# Minibinder design against NADH dehydrogenase assembly factor 3

The target was NADH dehydrogenase [ubiquinone] 1 alpha subcomplex assembly factor 3 from Micromonas.

Target sequence: MGAGGSSVIDTYTERGFVVGGVEHRGSVFLYQDMTLLWKVKDIAEVTQASLTAAHALRPPPDLLIVGCGARIGALPRETAEFFRDGETAVEVLDTPNAVATYNILVQEGRSVAAAMILPRTEG

Starting minibinder: GVDIAKLKKVMDDLVTKSARQVEKLNGITISDKDIQKVKDFIRKQVEKYGADHDKLSAATTKAVDTASPPVQKLLGQFLLNLPNTLEDFLANN

Predicted complex (target, then binder):
Amino acid sequence: MGAGGSSVIDTYTERGFVVGGVEHRGSVFLYQDMTLLWKVKDIAEVTQASLTAAHALRPPPDLLIVGCGARIGALPRETAEFFRDGETAVEVLDTPNAVATYNILVQEGRSVAAAMILPRTEG
Amino acid sequence: GVDIAKLKKVMDDLVTKSARQVEKLNGITISDKDIQKVKDFIRKQVEKYGADHDKLSAATTKAVDTASPPVQKLLGQFLLNLPNTLEDFLANN
């Protein structure tokens, strides 16, 4: 397989995500064959600027799955409104469900990107 | 105003940091020549737009269209790093 295949998320831990057999510490952004480091640790920190890469990469994804951490949360209102008018639909799920959904959609050949925040454990 | 020379240095460092992140995350090597080309491009945008996130981001997004696959990853990572870096720069200037 040359470049262009989309990567699934093999697994995740409290510290990172495993993609293509490699552990990546922290939050990640995935689209097609690229894995990028995402500095966002909490859904409340997500802005249109923090997700600009979803629109910069070509072709833009049809769907962006946002894994918002261990428990379901919502994008800030301003951020959600920004994406309502764009080419990319955004779905926010808790990270375990976001990973499962992303992997299914990638395996179905869908145009999907992921922005995944680690599920924190508060102990 | 914005100290353009200082911002160029901050952006050079960010390009290097973004390249190293992409190399580690994707198991690739980005040549020094490609890194320097990106630095030269970003320095030109800083000359035109200063610390304006939206204009720098838009110019960088347009560059992705014609970039090679390794450089596309670099530019994507640079875009993800840019907001926090500009906020830090503006807070500390």

Every structure and binding outcome described here was predicted by computation, and none was measured.

## Trial 1: L25→T

With L25→T, in binder helix 1, predicted affinity rose. Leucine had rested against target H24, T35, L36 and L37. Threonine gave up the L36 contact, kept the others and formed a hydrogen bond to the backbone of target T35. A small side chain with a hydroxyl probably suited this stretch of strand because it could engage the backbone as well as the nearby side chains. This design became the template.

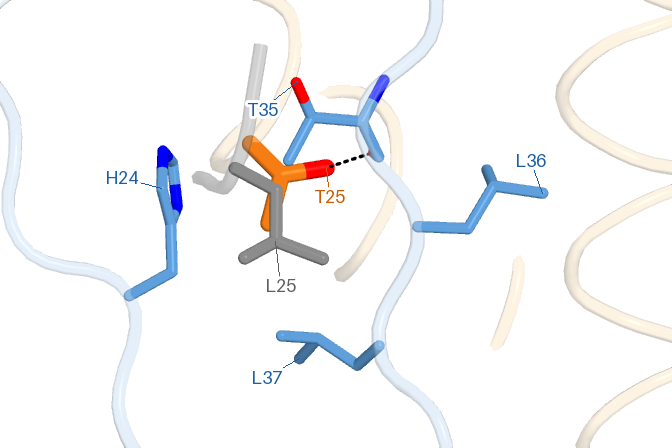
L25→T beside target H24, T35, L36 and L37, with the old side chain in gray, the new one in orange and target residues in blue. Here and below, any dashes link polar atoms that lie close in one sampled model; the text follows the consensus of the predictions, so the two can differ.

## Trial 2: K73→S

K73→S, in helix 4, was predicted to be damaging. Lysine had formed a salt bridge with target D33 and lain against M34. Serine still reached M34 but, being short and uncharged, could not replace the bridge, which was the likely cost. Elsewhere, binder V64 gained contact with target L57, while binder T25 stopped packing against target T35. The template was kept.

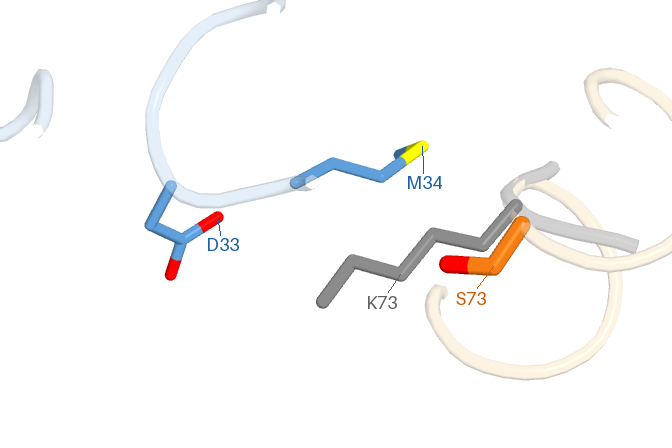
K73→S with target D33 and M34.

## Trial 3: L79→N

Predicted affinity fell sharply with L79→N in helix 4. Leucine had leaned on T52 in a target helix, whereas asparagine made no consistent contact with the target. Replacing a hydrocarbon side chain with an amide may have weakened both this contact and the binder's own packing. The substitution was discarded.

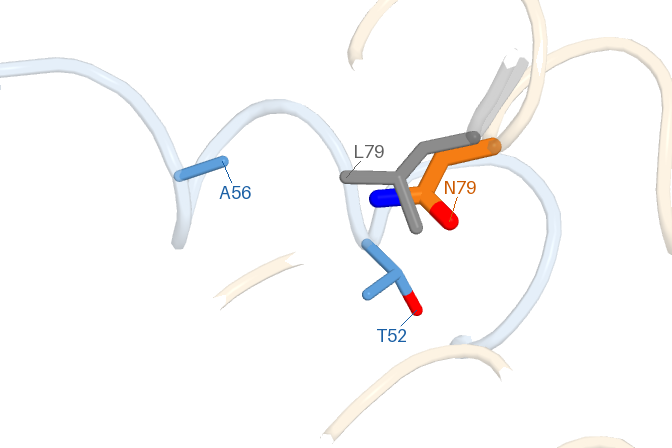
L79→N near target T52 and A56.

## Trial 4: N26→D

N26→D, in helix 1, was predicted to be severely damaging. Asparagine had sat against target T35 and hydrogen-bonded to its backbone. The variant could not be placed reliably on the target, so its contacts were unknown. Aspartate has nearly the same shape, but lacks the amide's hydrogen-bond donor and would bring a negative charge near target D33. Either could have accounted for the loss, and N26 stayed.

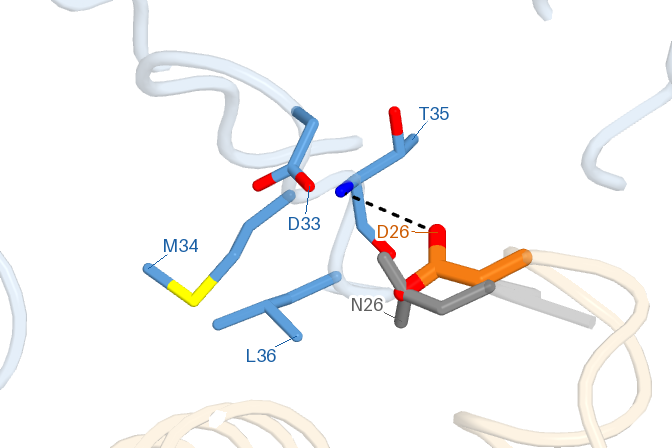
N26→D alongside target D33, M34, T35 and L36.

## Trial 5: K73→V

For K73→V, predicted affinity decreased steeply. Like serine, valine kept the contact with target M34 and lost the salt bridge to D33. Binder L80 also lost touch with target W38. The two substitutions together suggested that the positive charge at position 73 mattered. Valine is a poor helix former, which may have added to the penalty, but the contacts did not settle why it fared worse than serine. Lysine was retained.

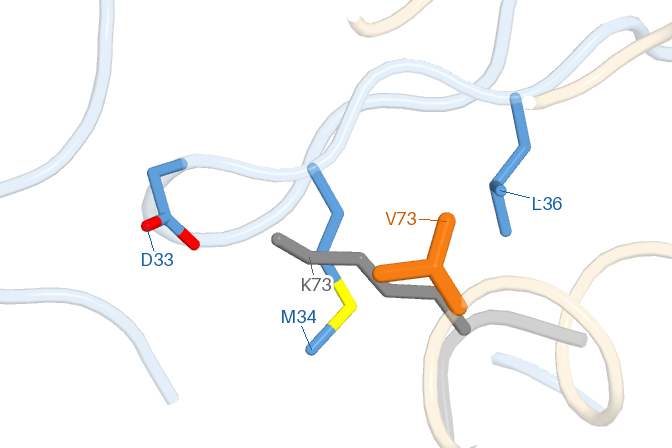
K73→V with target D33, M34 and L36.

## Trial 6: D54→E/D65→E

The helix 3 pair D54→E/D65→E was predicted to be tolerated, with essentially no change. Binder D54 had only grazed target Q48, and E54 found no lasting partner. At position 65, glutamate preserved the salt bridge with target R58 and also lay against its side chain. The long, flexible arginine could apparently accommodate either acid. Neither substitution was carried forward.

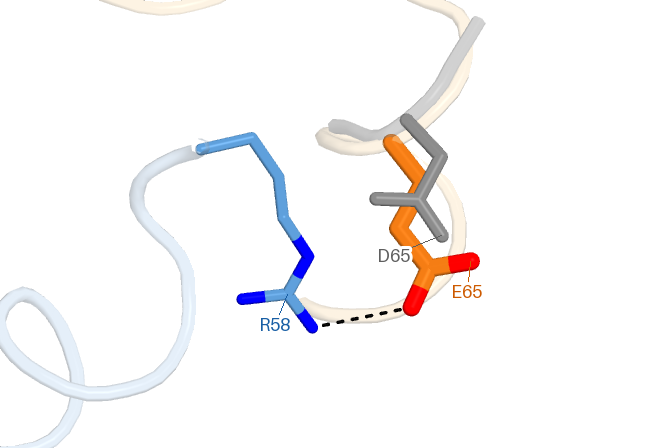
D65→E with target R58.

## Trial 7: T25→Y/H53→F

Predicted affinity decreased with T25→Y/H53→F. Tyrosine still met target H24 and L37 but lost T35, including the backbone hydrogen bond. In helix 3, phenylalanine touched target A49 just as histidine had. The lost hydrogen bond was a plausible cause, in keeping with trial 1, although the two substitutions were not separated. The template was unchanged.

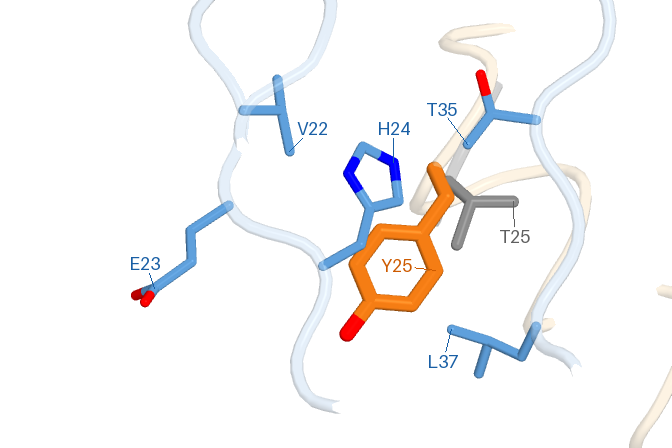
T25→Y among target V22, E23, H24, T35 and L37.

## Trial 8: Q77→L

Q77→L, in helix 4, brought a large fall in predicted affinity. Glutamine had lain across target L36 and L37 and hydrogen-bonded to the L37 backbone. With leucine, the binder adopted a different orientation, in which residue 77 met target Y31 and M34. Although the neighboring target side chains were hydrophobic, the backbone there seemed to need a polar partner, which leucine could not supply. Q77 was kept.

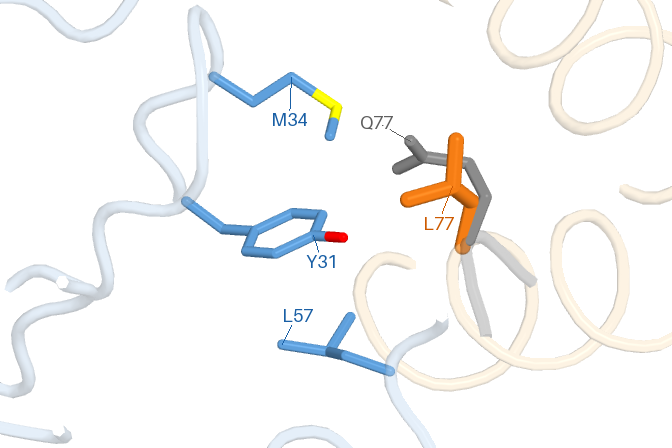
Q77→L with target Y31, M34 and L57, the old binder superimposed on the new pose.

## Trial 9: T25→M/Q77→L

The combination T25→M/Q77→L was predicted to be damaging, though less so than Q77→L alone. Both original side chains had hydrogen-bonded to the target backbone, and neither replacement did. The binder shifted, bringing M25 against target Y31, Q32 and M34, and L77 against M34. Binder Q72 and K73 now reached target R58, and binder L80 reached M34.

In the move, binder Q21 left target L37, binder N26 lost its hydrogen bond to T35, and binder K17 drew away from the like-charged target K39. Methionine may have softened the loss by supporting this displaced arrangement, but the pair was not adopted.

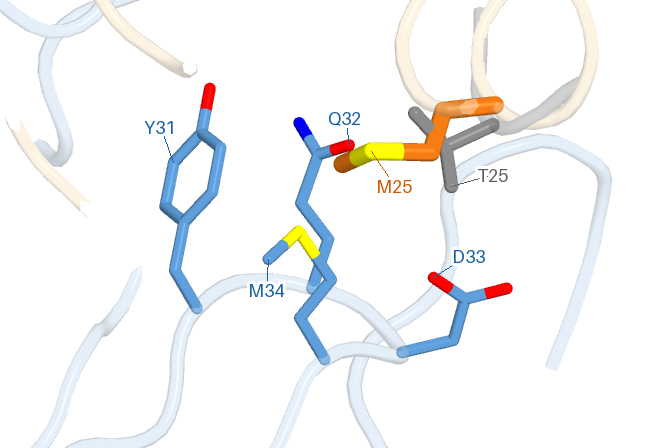
T25→M with target Y31, Q32, D33 and M34, the old binder superimposed on the new pose.

## Trial 10: T61→Y/N81→T

With T61→Y/N81→T, predicted affinity fell. In helix 3, threonine had touched target A56, and tyrosine extended to H55 as well. In helix 4, residue 81 only brushed target K39 before and after, while binder N84 came to rest against that lysine. These added contacts did not explain the decline, and neither substitution could be singled out. Both were dropped.

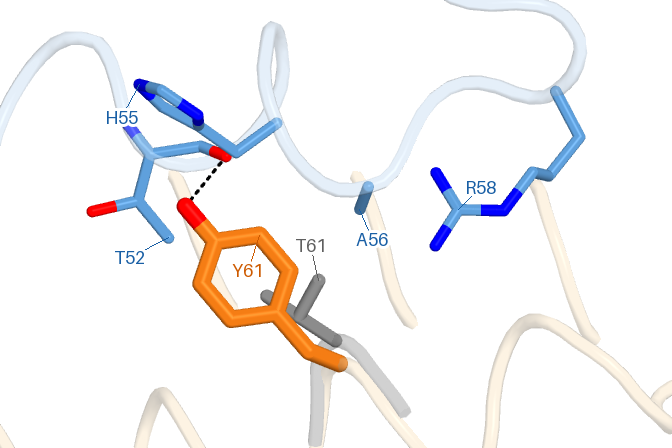
T61→Y near target T52, H55, A56 and R58.

## Trial 11: L80→V

L80→V, in helix 4, was predicted to be highly damaging. Leucine had nestled among target F29, L36, W38 and A53, a hydrophobic pocket between the strands and a helix. No dependable binding arrangement emerged for the variant. Valine is also hydrophobic, but it is shorter and branches close to the backbone, so it probably could not fill the pocket. L80 remained.

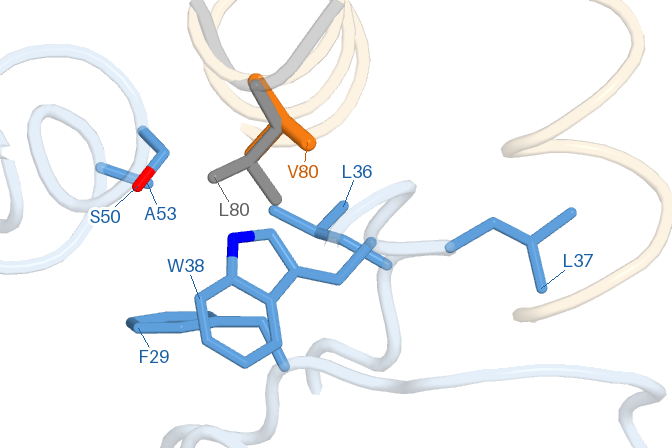
L80→V with target F29, L36, L37, W38, S50 and A53.

## Trial 12: Q77→E

Predicted affinity fell a long way with Q77→E. Glutamine had contacted target L36 and L37 and bonded to the L37 backbone, whereas the variant's position on the target was too uncertain to interpret. Glutamate matches glutamine in size but cannot normally donate a hydrogen bond, and its charge would be costly to bury beside leucines. Together with trial 8, this pointed to a need for the neutral amide, which the template retained.

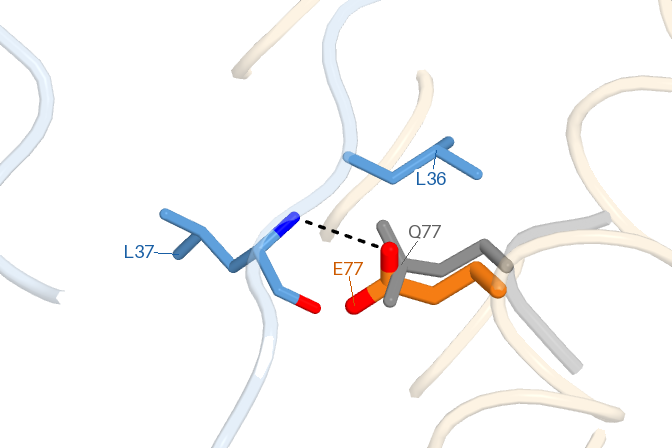
Q77→E beside target L36 and L37.

## Trial 13: V22→A/L80→F

V22→A/L80→F was predicted to be tolerated, leaving the design about level with the template. In helix 1, valine had made only a glancing contact with target L36, and alanine made no consistent one. Phenylalanine kept leucine's contacts with target F29, L36, W38 and A53 and added S50, while binder L79 gained A53. The pocket seemed to have room for an aromatic ring, although a gain at one position could have masked a loss at the other. The template stood.

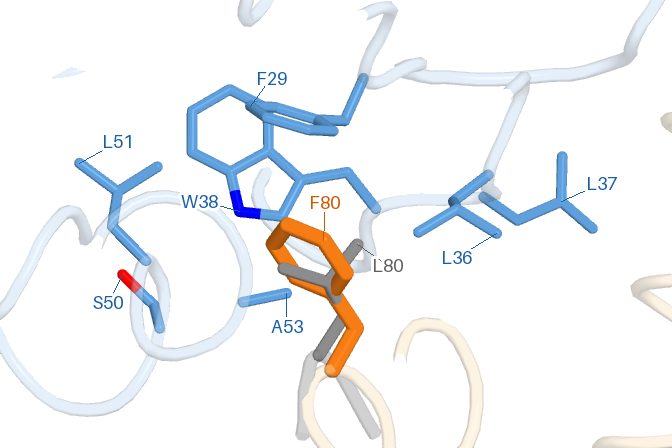
L80→F with target F29, L36, L37, W38, S50, L51 and A53.

## Trial 14: V64→L/L80→Y

A decrease in predicted affinity followed V64→L/L80→Y. In helix 3, valine had sat against target A56, which leucine only skimmed. Tyrosine contacted target F29, L36, W38 and S50 but lost A53. Binder H53 and P83 both parted from target A49, binder K17 moved away from K39, and binder T61 gained T52. The tyrosine hydroxyl may have fitted the pocket poorly and loosened the hold on the target helix, but V64→L could equally have contributed. Neither was kept.

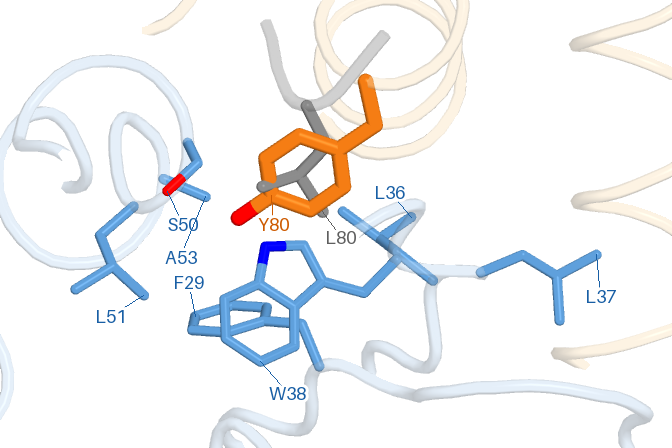
L80→Y with target F29, L36, L37, W38, S50, L51 and A53.

## Trial 15: K37→E/N84→F

Predicted affinity increased greatly with K37→E/N84→F. Binder residue 37, in helix 2, had no regular target contact as either lysine or glutamate. In helix 4, asparagine had only just reached target K39, whereas phenylalanine settled against both K39 and S50. Binder L79 also gained contact with target A53.

An aromatic ring can lie along the hydrocarbon stem of a lysine, and here it may have extended the nonpolar patch around binder L80. That made F84 the likelier contributor, although an indirect effect of the charge reversal could not be excluded. Both substitutions entered the template.

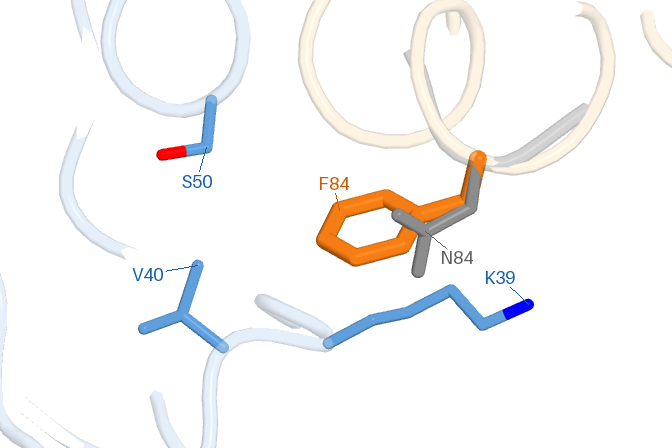
N84→F with target K39, V40 and S50.

## Trial 16: T61→D/L79→R

T61→D/L79→R was predicted to be strongly damaging. Threonine had rested on target A56, but aspartate made only faint contacts with T52, H55, A56 and R58. Arginine gave up leucine's contact with target A53 and instead lay against T52, hydrogen-bonding to both its side chain and its backbone. The new bonds may not have repaid the cost of placing charges against a largely uncharged helix face. This agreed with the loss seen for L79→N, though the share due to T61→D was unknown. The pair was rejected.

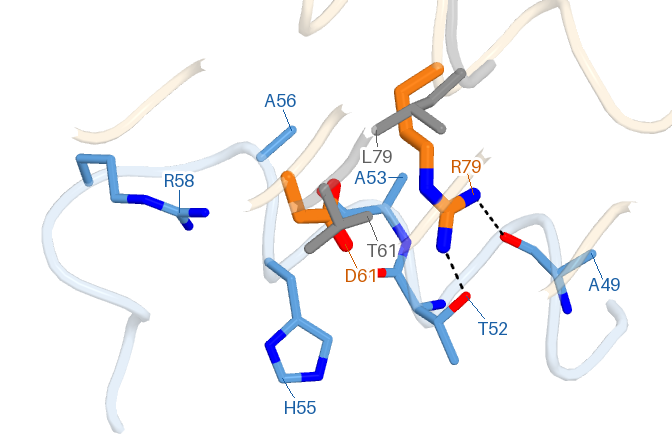
T61→D/L79→R with target A49, T52, A53, H55, A56 and R58.

## Trial 17: F84→M

With F84→M, predicted affinity decreased markedly. Methionine abandoned target K39 and S50 and touched A49 instead. Binder H53 and P83 lost their own contacts with A49, and binder L79 lost A53. A flexible hydrophobic chain seemed unable to stand in for the flat ring. Because binder E37 was present in both designs, the comparison showed that the residue at position 84 mattered in its own right. F84 was retained.

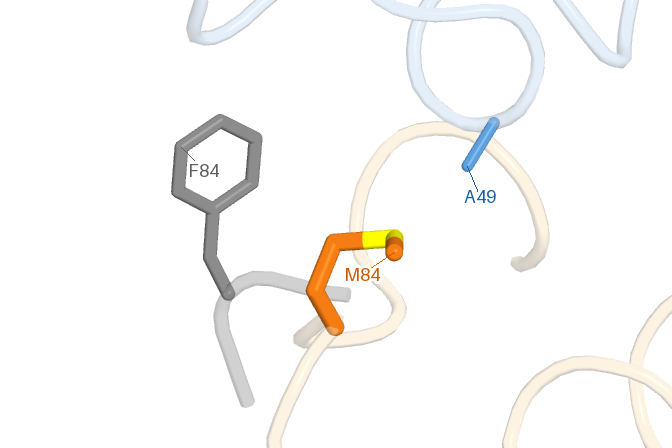
F84→M with target A49, the old binder superimposed on the new pose.

## Best design

The best design was the template from trial 15, carrying L25→T/K37→E/N84→F. Its predicted affinity was far above that of the starting minibinder, and its interface was modelled with confidence.

Final sequence: GVDIAKLKKVMDDLVTKSARQVEKTNGITISDKDIQEVKDFIRKQVEKYGADHDKLSAATTKAVDTASPPVQKLLGQFLLNLPFTLEDFLANN

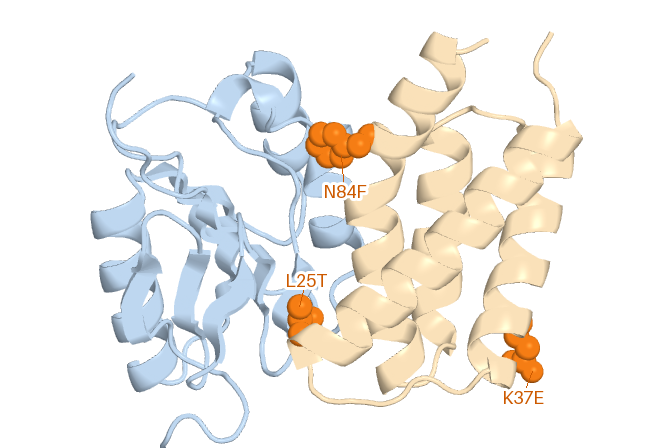
The whole final complex, with the target in pale blue, the binder in pale orange and side chains that differ from the start as orange spheres.

## What the target wants from a binder

The predictions favored a hydrophobic anchor on binder helix 4. Position 80 needed enough bulk to fill the pocket of target F29, L36, W38 and A53: leucine served, and phenylalanine was tolerated in a paired trial. Phenylalanine was preferred at 84, against target K39 and S50, and leucine at 79, against the target helix.

Along the target strand, the predictions favored neutral polar side chains able to hydrogen-bond to the backbone, with binder T25 and N26 at target T35 and binder Q77 at target L37. Charge suited the flanking loops, where binder K73 paired with target D33 and either acid at position 65 paired with target R58.

The changes to avoid were turning the amides at 26 or 77 into acids, putting leucine at 77, removing the charge at 73, shortening 80 to valine, making 79 polar and replacing the ring at 84 with methionine. Tyrosine at 25, 61 or 80 also appeared in designs with lower predicted affinity, though always alongside another substitution.